The target is a lipocalin/cytosolic fatty-acid binding domain-containing protein from Rotaria.

Target sequence: MASSNTIESLIGTWDHVRSENLDDFLKEVGVPMLIRMMATRSNPRVVISEKDGVWTIRTETALKTQTSTFTPGVEFTDTTPGGQQVQTLIVFENGTWIQKITDTKVKETVVKRFVNDEGLQQVEMTCGPAKACRWFKRAN

Starting minibinder sequence: MSPVAELMQEAYDAAKDGPEEFDPELVAAIERHYEAMKAAESEAEEAAVMASLFDFLQDFHQRMKNQ

Modelled complex:
Amino acid sequence: MASSNTIESLIGTWDHVRSENLDDFLKEVGVPMLIRMMATRSNPRVVISEKDGVWTIRTETALKTQTSTFTPGVEFTDTTPGGQQVQTLIVFENGTWIQKITDTKVKETVVKRFVNDEGLQQVEMTCGPAKACRWFKRAN
Amino acid sequence: MSPVAELMQEAYDAAKDGPEEFDPELVAAIERHYEAMKAAESEAEEAAVMASLFDFLQDFHQRMKNQ
Repeated sequence: MASSNTIESLIGTWDHVRSENLDDFLKEVGVPMLIRMMATRSNPRVVISEKDGVWTIRTETALKTQTSTFTPGVEFTDTTPGGQQVQTLIVFENGTWIQKITDTKVKETVVKRFVNDEGLQQVEMTCGPAKACRWFKRAN
Repeated sequence: MSPVAELMQEAYDAAKDGPEEFDPELVAAIERHYEAMKAAESEAEEAAVMASLFDFLQDFHQRMKNQ
């Protein structure tokens, strides 16, 4: 096989499997402790869709549903887990969704999403020395 | 005790006895939601209480950031 990991493979509905070091990452980003407690205990469903070059990612938890809509390569206003609005840029490179906070007043944060060799959506998150990872399985 | 009620208890304990000193507005909100959680009679009511606290926490954090 050539890789089945085109960016379009991220389209669909995904259920959380597990996370590693999520609290460390959220702490480095500046998310308050109480919000971190809730976020680390959640099991989100992620729904990714695309129409006419416009992408939508919806993150559903028992506590809140958040939706972001963007065109790759075009900065937009997104909302952090802590509820802060920040300028964000998402580009696609080699089947990987690369998301950076471009707001100069916020510590640099990079989120990478891709479908790994096991068919899971893998989400790698970096802020300073903190690195976290989350895995999602395609929902049936 | 349900997982949501356990989370509320942990948030309450952190606000009252934790090493971090919280803003009085935040403590008051946690206390109100803690009491509402004790009165909840279903999983749906528990989830609604926690969702309300979560919304408050995000709004509070955003307001503090915008000072």

All structures and binding changes here come from a model's prediction of each variant's interface, not from measurement.

Judge the K65L variant: does binding to the target drop?

No, predicted binding climbs. Lys65, in the binder's third helix, only grazes the target's Gln84, whereas leucine rests against it. The binder's Phe54 also picks up a contact with target Ile35. A compact nonpolar side chain may settle here more readily than a flexible, charged one. The variant becomes the parent, the design on which the next substitution is made.

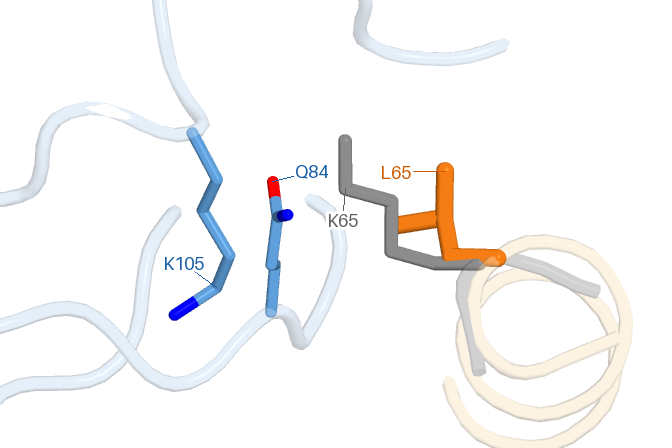
K65L beside target Gln84 and Lys105, with the old side chain in gray, the new one in orange and the target's residues in blue. Throughout, dashed lines are the polar contacts of just the one model drawn; the discussion ignores those that don't recur across predictions.

What happens to binding when the binder carries E10D?

Binding is predicted to improve. Glutamate and aspartate at this first-helix position both form a salt bridge with the target's Arg41, so the contacts alone do not explain the gain. Aspartate is one carbon shorter and may give up less freedom in making the same pairing. Asp10 is carried forward.

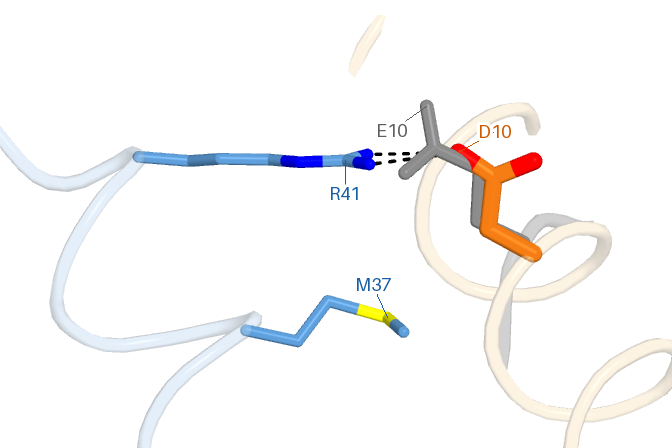
E10D with target Met37 and Arg41.

Put plainly, does F22H help or harm binding?

Neither, really, according to the prediction. Phe22, in a binder loop, lies against target Met33 and Leu34. The more polar histidine makes no lasting contact, while the binder's Ala14 comes to touch Met33. That contact may compensate, or the loop's ring may contribute little. The parent keeps Phe22.

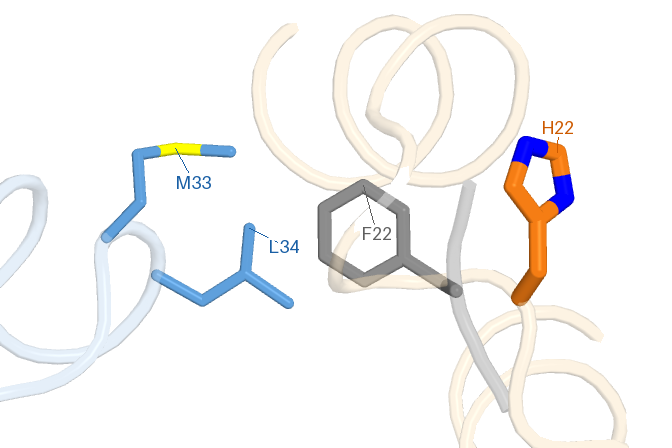
F22H with target Met33 and Leu34.

Would ordering D55A give me a better binder than I have now?

No, the model expects a far worse one. Asp55, in the binder's third helix, forms a salt bridge with target Lys64. Alanine has neither the charge nor the reach for that and makes no stable contact, and the binder's Phe22 also loses touch with target Leu34. The missing charge pair is the likeliest cause, and Asp55 stays.

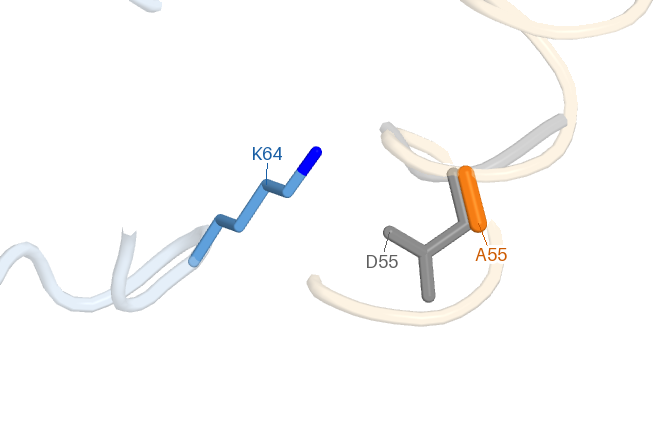
D55A with target Lys64.

Does F54K reduce the binder's affinity for the target?

Yes, it sharply reduces predicted affinity. From the binder's third helix, Phe54 nestles among target Ile35, Met38, Leu63 and Lys64. With lysine there, the model cannot place the binder reliably, so the new contacts are unknown. The substitution probably removes central hydrophobic packing while bringing a positive charge near the target's Lys64. It is not kept.

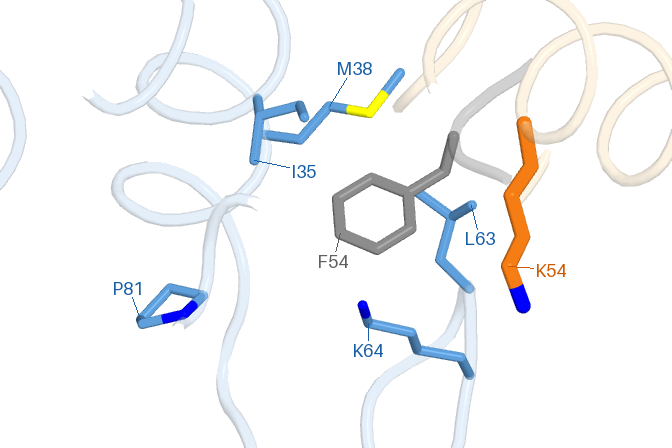
F54K with target Ile35, Met38, Leu63, Lys64 and Pro81.

Does L57Y lower affinity for the target?

Yes, computed affinity seems to fall a long way. Leu57, a turn further along the same binder helix, fits against target Leu34, Ile35 and Met38. The tyrosine variant has no trustworthy bound arrangement. A plausible reading is that this nonpolar patch suits a branched aliphatic side chain and lacks room for a rigid ring. Leu57 remains.

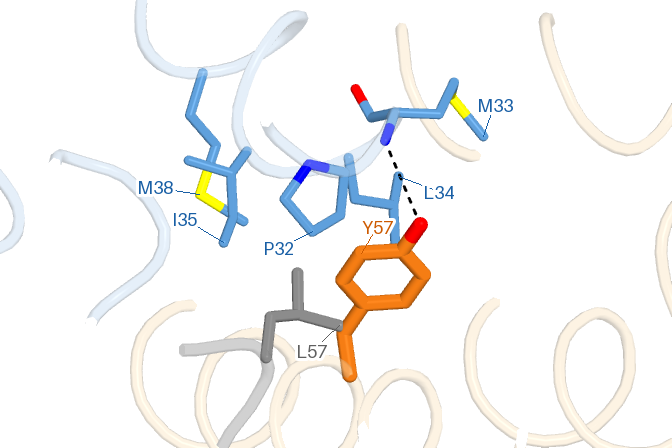
L57Y with target Pro32, Met33, Leu34, Ile35 and Met38.

Consider the Q58N variant: does binding drop?

Yes, predicted binding drops steeply. Gln58, in the binder's third helix, hydrogen-bonds to the target's Lys64 and the backbone of its Pro81, and lies against its Gly82 and Gly83. With asparagine, the binder's placement becomes uncertain. The amide group survives on a shorter stalk, which suggests that reaching these partners takes glutamine's full length. The parent is unchanged.

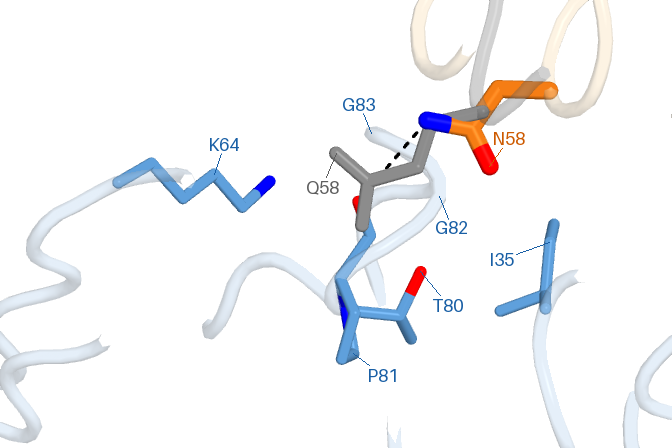
Q58N with target Lys64, Pro81, Gly82 and Gly83.

What becomes of binding when the binder carries Q62D?

It is expected to deteriorate badly. Gln62, in the binder's third helix, only brushes target Gly83 and Gln85, yet the aspartate variant yields no dependable complex. Such light contacts do not explain so large a loss, though aspartate's short side chain and poor fit to helices may play a part. Gln62 is retained.

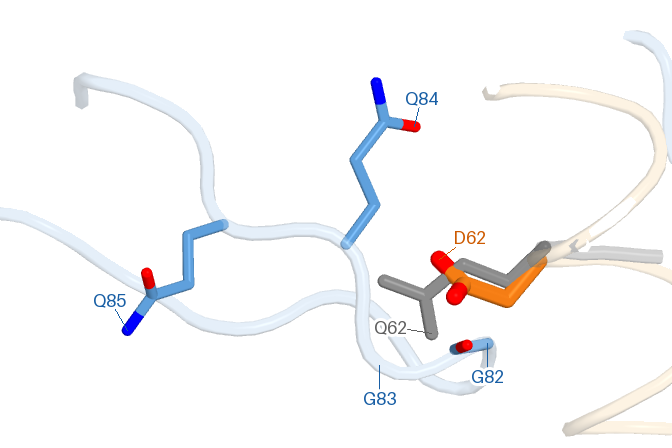
Q62D with target Gly82, Gly83, Gln84 and Gln85.

In plain terms, do M50F and H61F together help or harm binding?

They harm it severely in the prediction. Both sit in the binder's third helix, where Met50 touches target Met38 and Leu63, and His61 touches target Pro32 and Gly82. The model cannot dock the double variant with confidence. Phenylalanine may be too rigid to replace methionine, or too large and nonpolar to replace histidine, but this step cannot separate the effects. Neither substitution is kept.

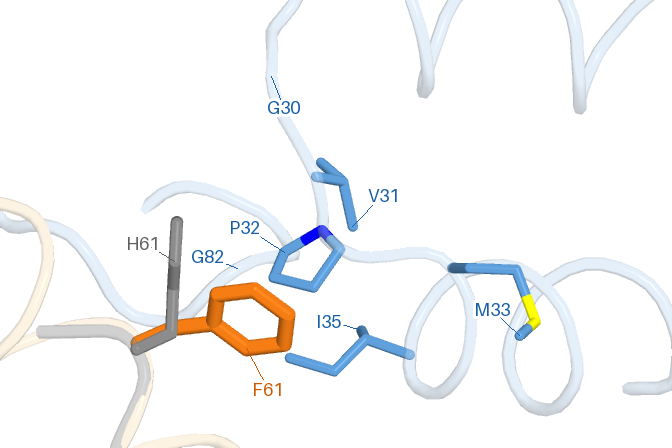
H61F, with the variant laid onto the parent's pose, near target Gly30, Pro32, Ile35 and Gly82.

Would ordering A15V with A47Q give me a better binder than the parent?

Yes, a better binder is predicted. Neither alanine has a consistent contact with the target. Val15, in the binder's first helix, now reaches target Leu34, and Gln47, in its third, meets target Ala62, although the binder's Phe22 loses its contact with Leu34. The larger side chains seem to broaden the interface, but neither can be credited alone. Both enter the parent.

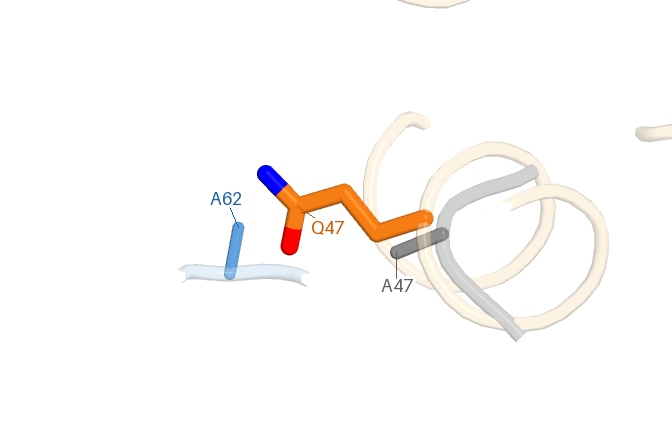
A47Q with target Ala62.

Does D10E reduce the binder's affinity for the target?

Yes, it greatly reduces modelled affinity. In this parent, the binder's Asp10 both lies against target Arg41 and forms a salt bridge with it. Going back to glutamate preserves the bridge but loses the packing. Together with the earlier E10D step, this suggests that the shorter acid holds the first helix more snugly against the arginine. Asp10 stays.

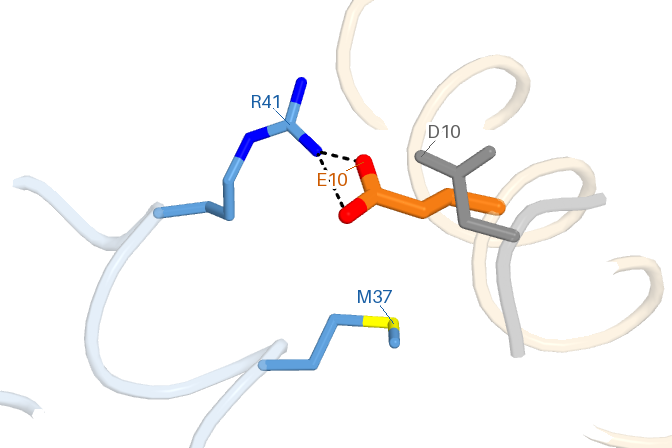
D10E with target Met37 and Arg41.

Does D10T weaken affinity for the target?

Yes, affinity seems to decrease a great deal in the model. Threonine touches target Met37 and Arg41 but cannot make aspartate's salt bridge. Elsewhere, binder Val4 and Ala14 gain contacts with target Ala62 and Met37, respectively, and binder His61 hydrogen-bonds to the backbone of target Gly30. Meanwhile, binder Leu7, Ala51 and Leu53 lose their respective contacts with target Met37, Leu63 and Met38. Position 10 appears to need negative charge as well as a short side chain, and the parent keeps aspartate.

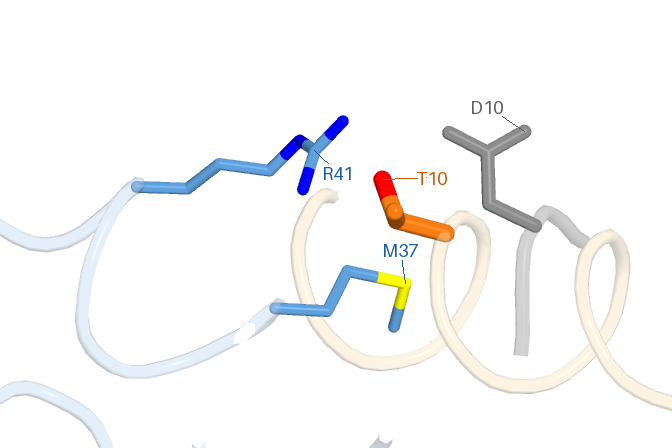
D10T with target Met37 and Arg41.

Judge the L57F variant: does binding to the target fall?

Yes, computed binding falls heavily. The binder's Leu57 sits against target Leu34, Ile35 and Met38, whereas phenylalanine leaves the model without a reliable complex. Tyrosine has the same effect, so the trouble probably lies in the ring's size and shape more than in tyrosine's hydroxyl. Being hydrophobic is apparently not enough here, and Leu57 is retained.

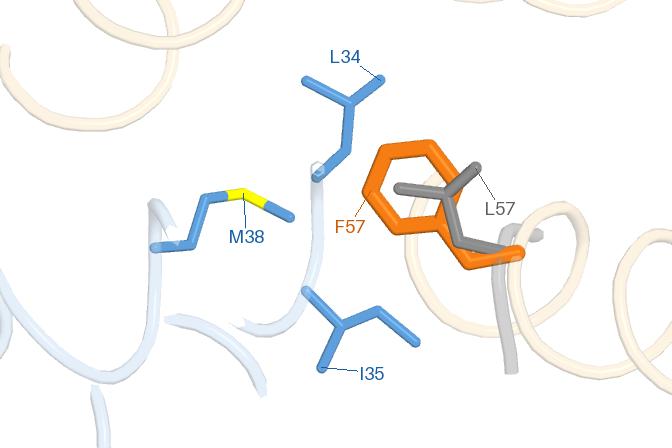
L57F with target Leu34, Ile35 and Met38.

What happens to binding when the binder carries both L7Y and H61Q?

It is predicted to become much weaker. Leu7, in the binder's first helix, rests on target Met37, Met38 and Arg41, while His61, in its third, meets target Pro32 and Gly82. The variant's placement is too uncertain to read new contacts. Tyrosine could crowd the target's helix, or glutamine could lose the packing that histidine's ring provides, and either or both may be responsible. The pair is set aside.

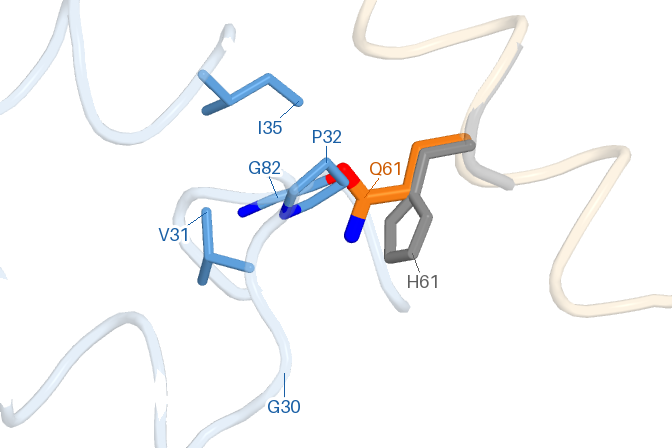
H61Q, with the variant laid onto the parent's pose, near target Gly30, Val31, Pro32, Ile35 and Gly82.

Does V4F reduce the binder's affinity for the target?

No, it raises predicted affinity. Val4, near the start of the binder's first helix, has no persistent contact in the parent. Phenylalanine reaches the target loop at Ala62 and Leu63, and the binder's Gln47 gains a hydrogen bond to the backbone of Ala62. The ring probably fills open space at the edge of the interface and may steady that loop. Phe4 joins the parent.

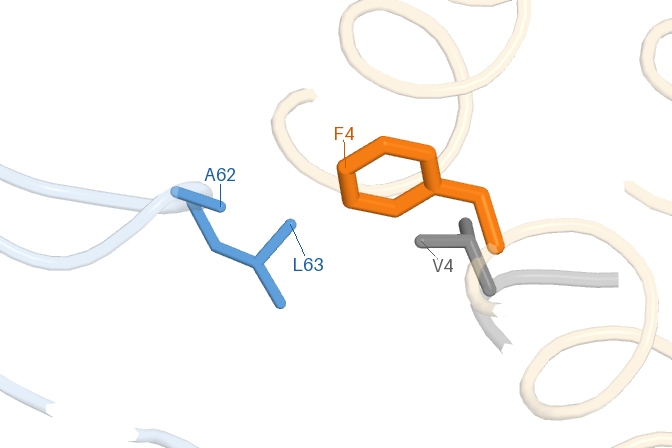
V4F with target Ala62 and Leu63.

Does Q62E lower the binder's affinity?

No, modelled affinity seems steady. The binder's Gln62 skims target Gly83, Gln84 and Gln85, and glutamate settles against Gly83. Since this acid is tolerated, the loss with Q62D more likely reflects side-chain length or helix preference than charge alone, although the two steps have different parents. The parent keeps Gln62.

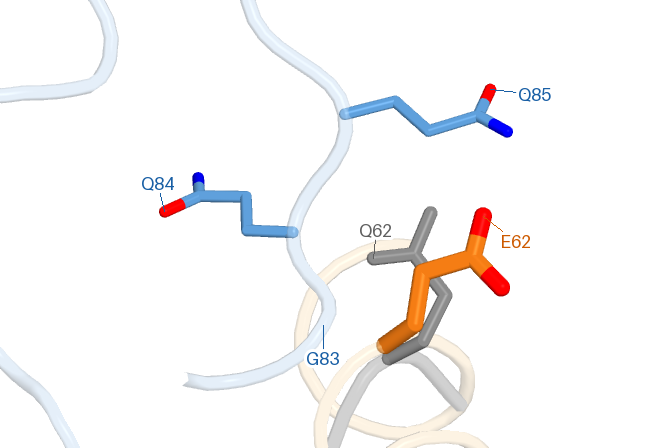
Q62E with target Gly83, Gln84 and Gln85.

Which design comes out best overall?

It is the one carrying V4F, E10D, A15V, A47Q and K65L. Its predicted binding is far better than that of the starting design, and its interface is modelled with confidence.

Final sequence: MSPFAELMQDAYDAVKDGPEEFDPELVAAIERHYEAMKAAESEAEEQAVMASLFDFLQDFHQRMLNQ

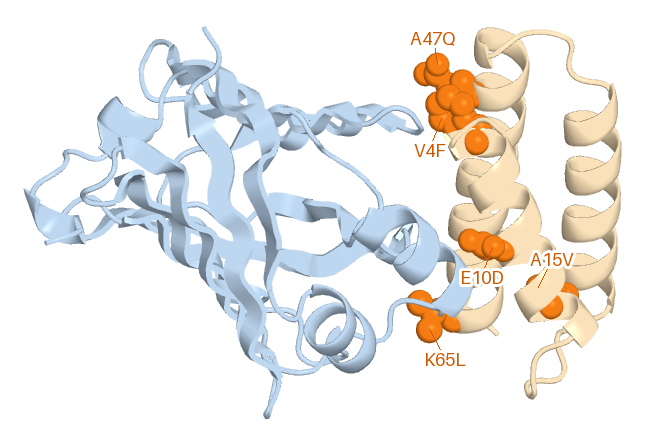
The whole final complex, with the target in pale blue, the binder in pale orange and the side chains that differ from the start as orange spheres.

What does this target want from a binder?

The predictions favor a closely fitted hydrophobic face over the target's Leu34, Ile35, Met37, Met38 and Leu63. Binder Phe54 and Leu57 form its center, with Leu7 and Met50 alongside. Around it they favor polar side chains of the appropriate length and charge: binder Asp10 for target Arg41, binder Asp55 for target Lys64, and binder Gln58 for that lysine and the backbone of target Pro81.

At the edges, the model rewards added packing, from binder Phe4 on target Ala62 and Leu63, binder Leu65 on target Gln84, and binder Val15 and Gln47 taken as a pair. It tolerates histidine at binder position 22 and glutamate at 62, without gain.

On the binder, the predictions argue against lysine at 54, aromatic rings at 57, removing the acid at 10 or 55, lengthening it at 10, and shortening the side chain at 58 or 62. They also favor leaving Leu7, Met50 and His61 in place, though that evidence comes only from paired substitutions.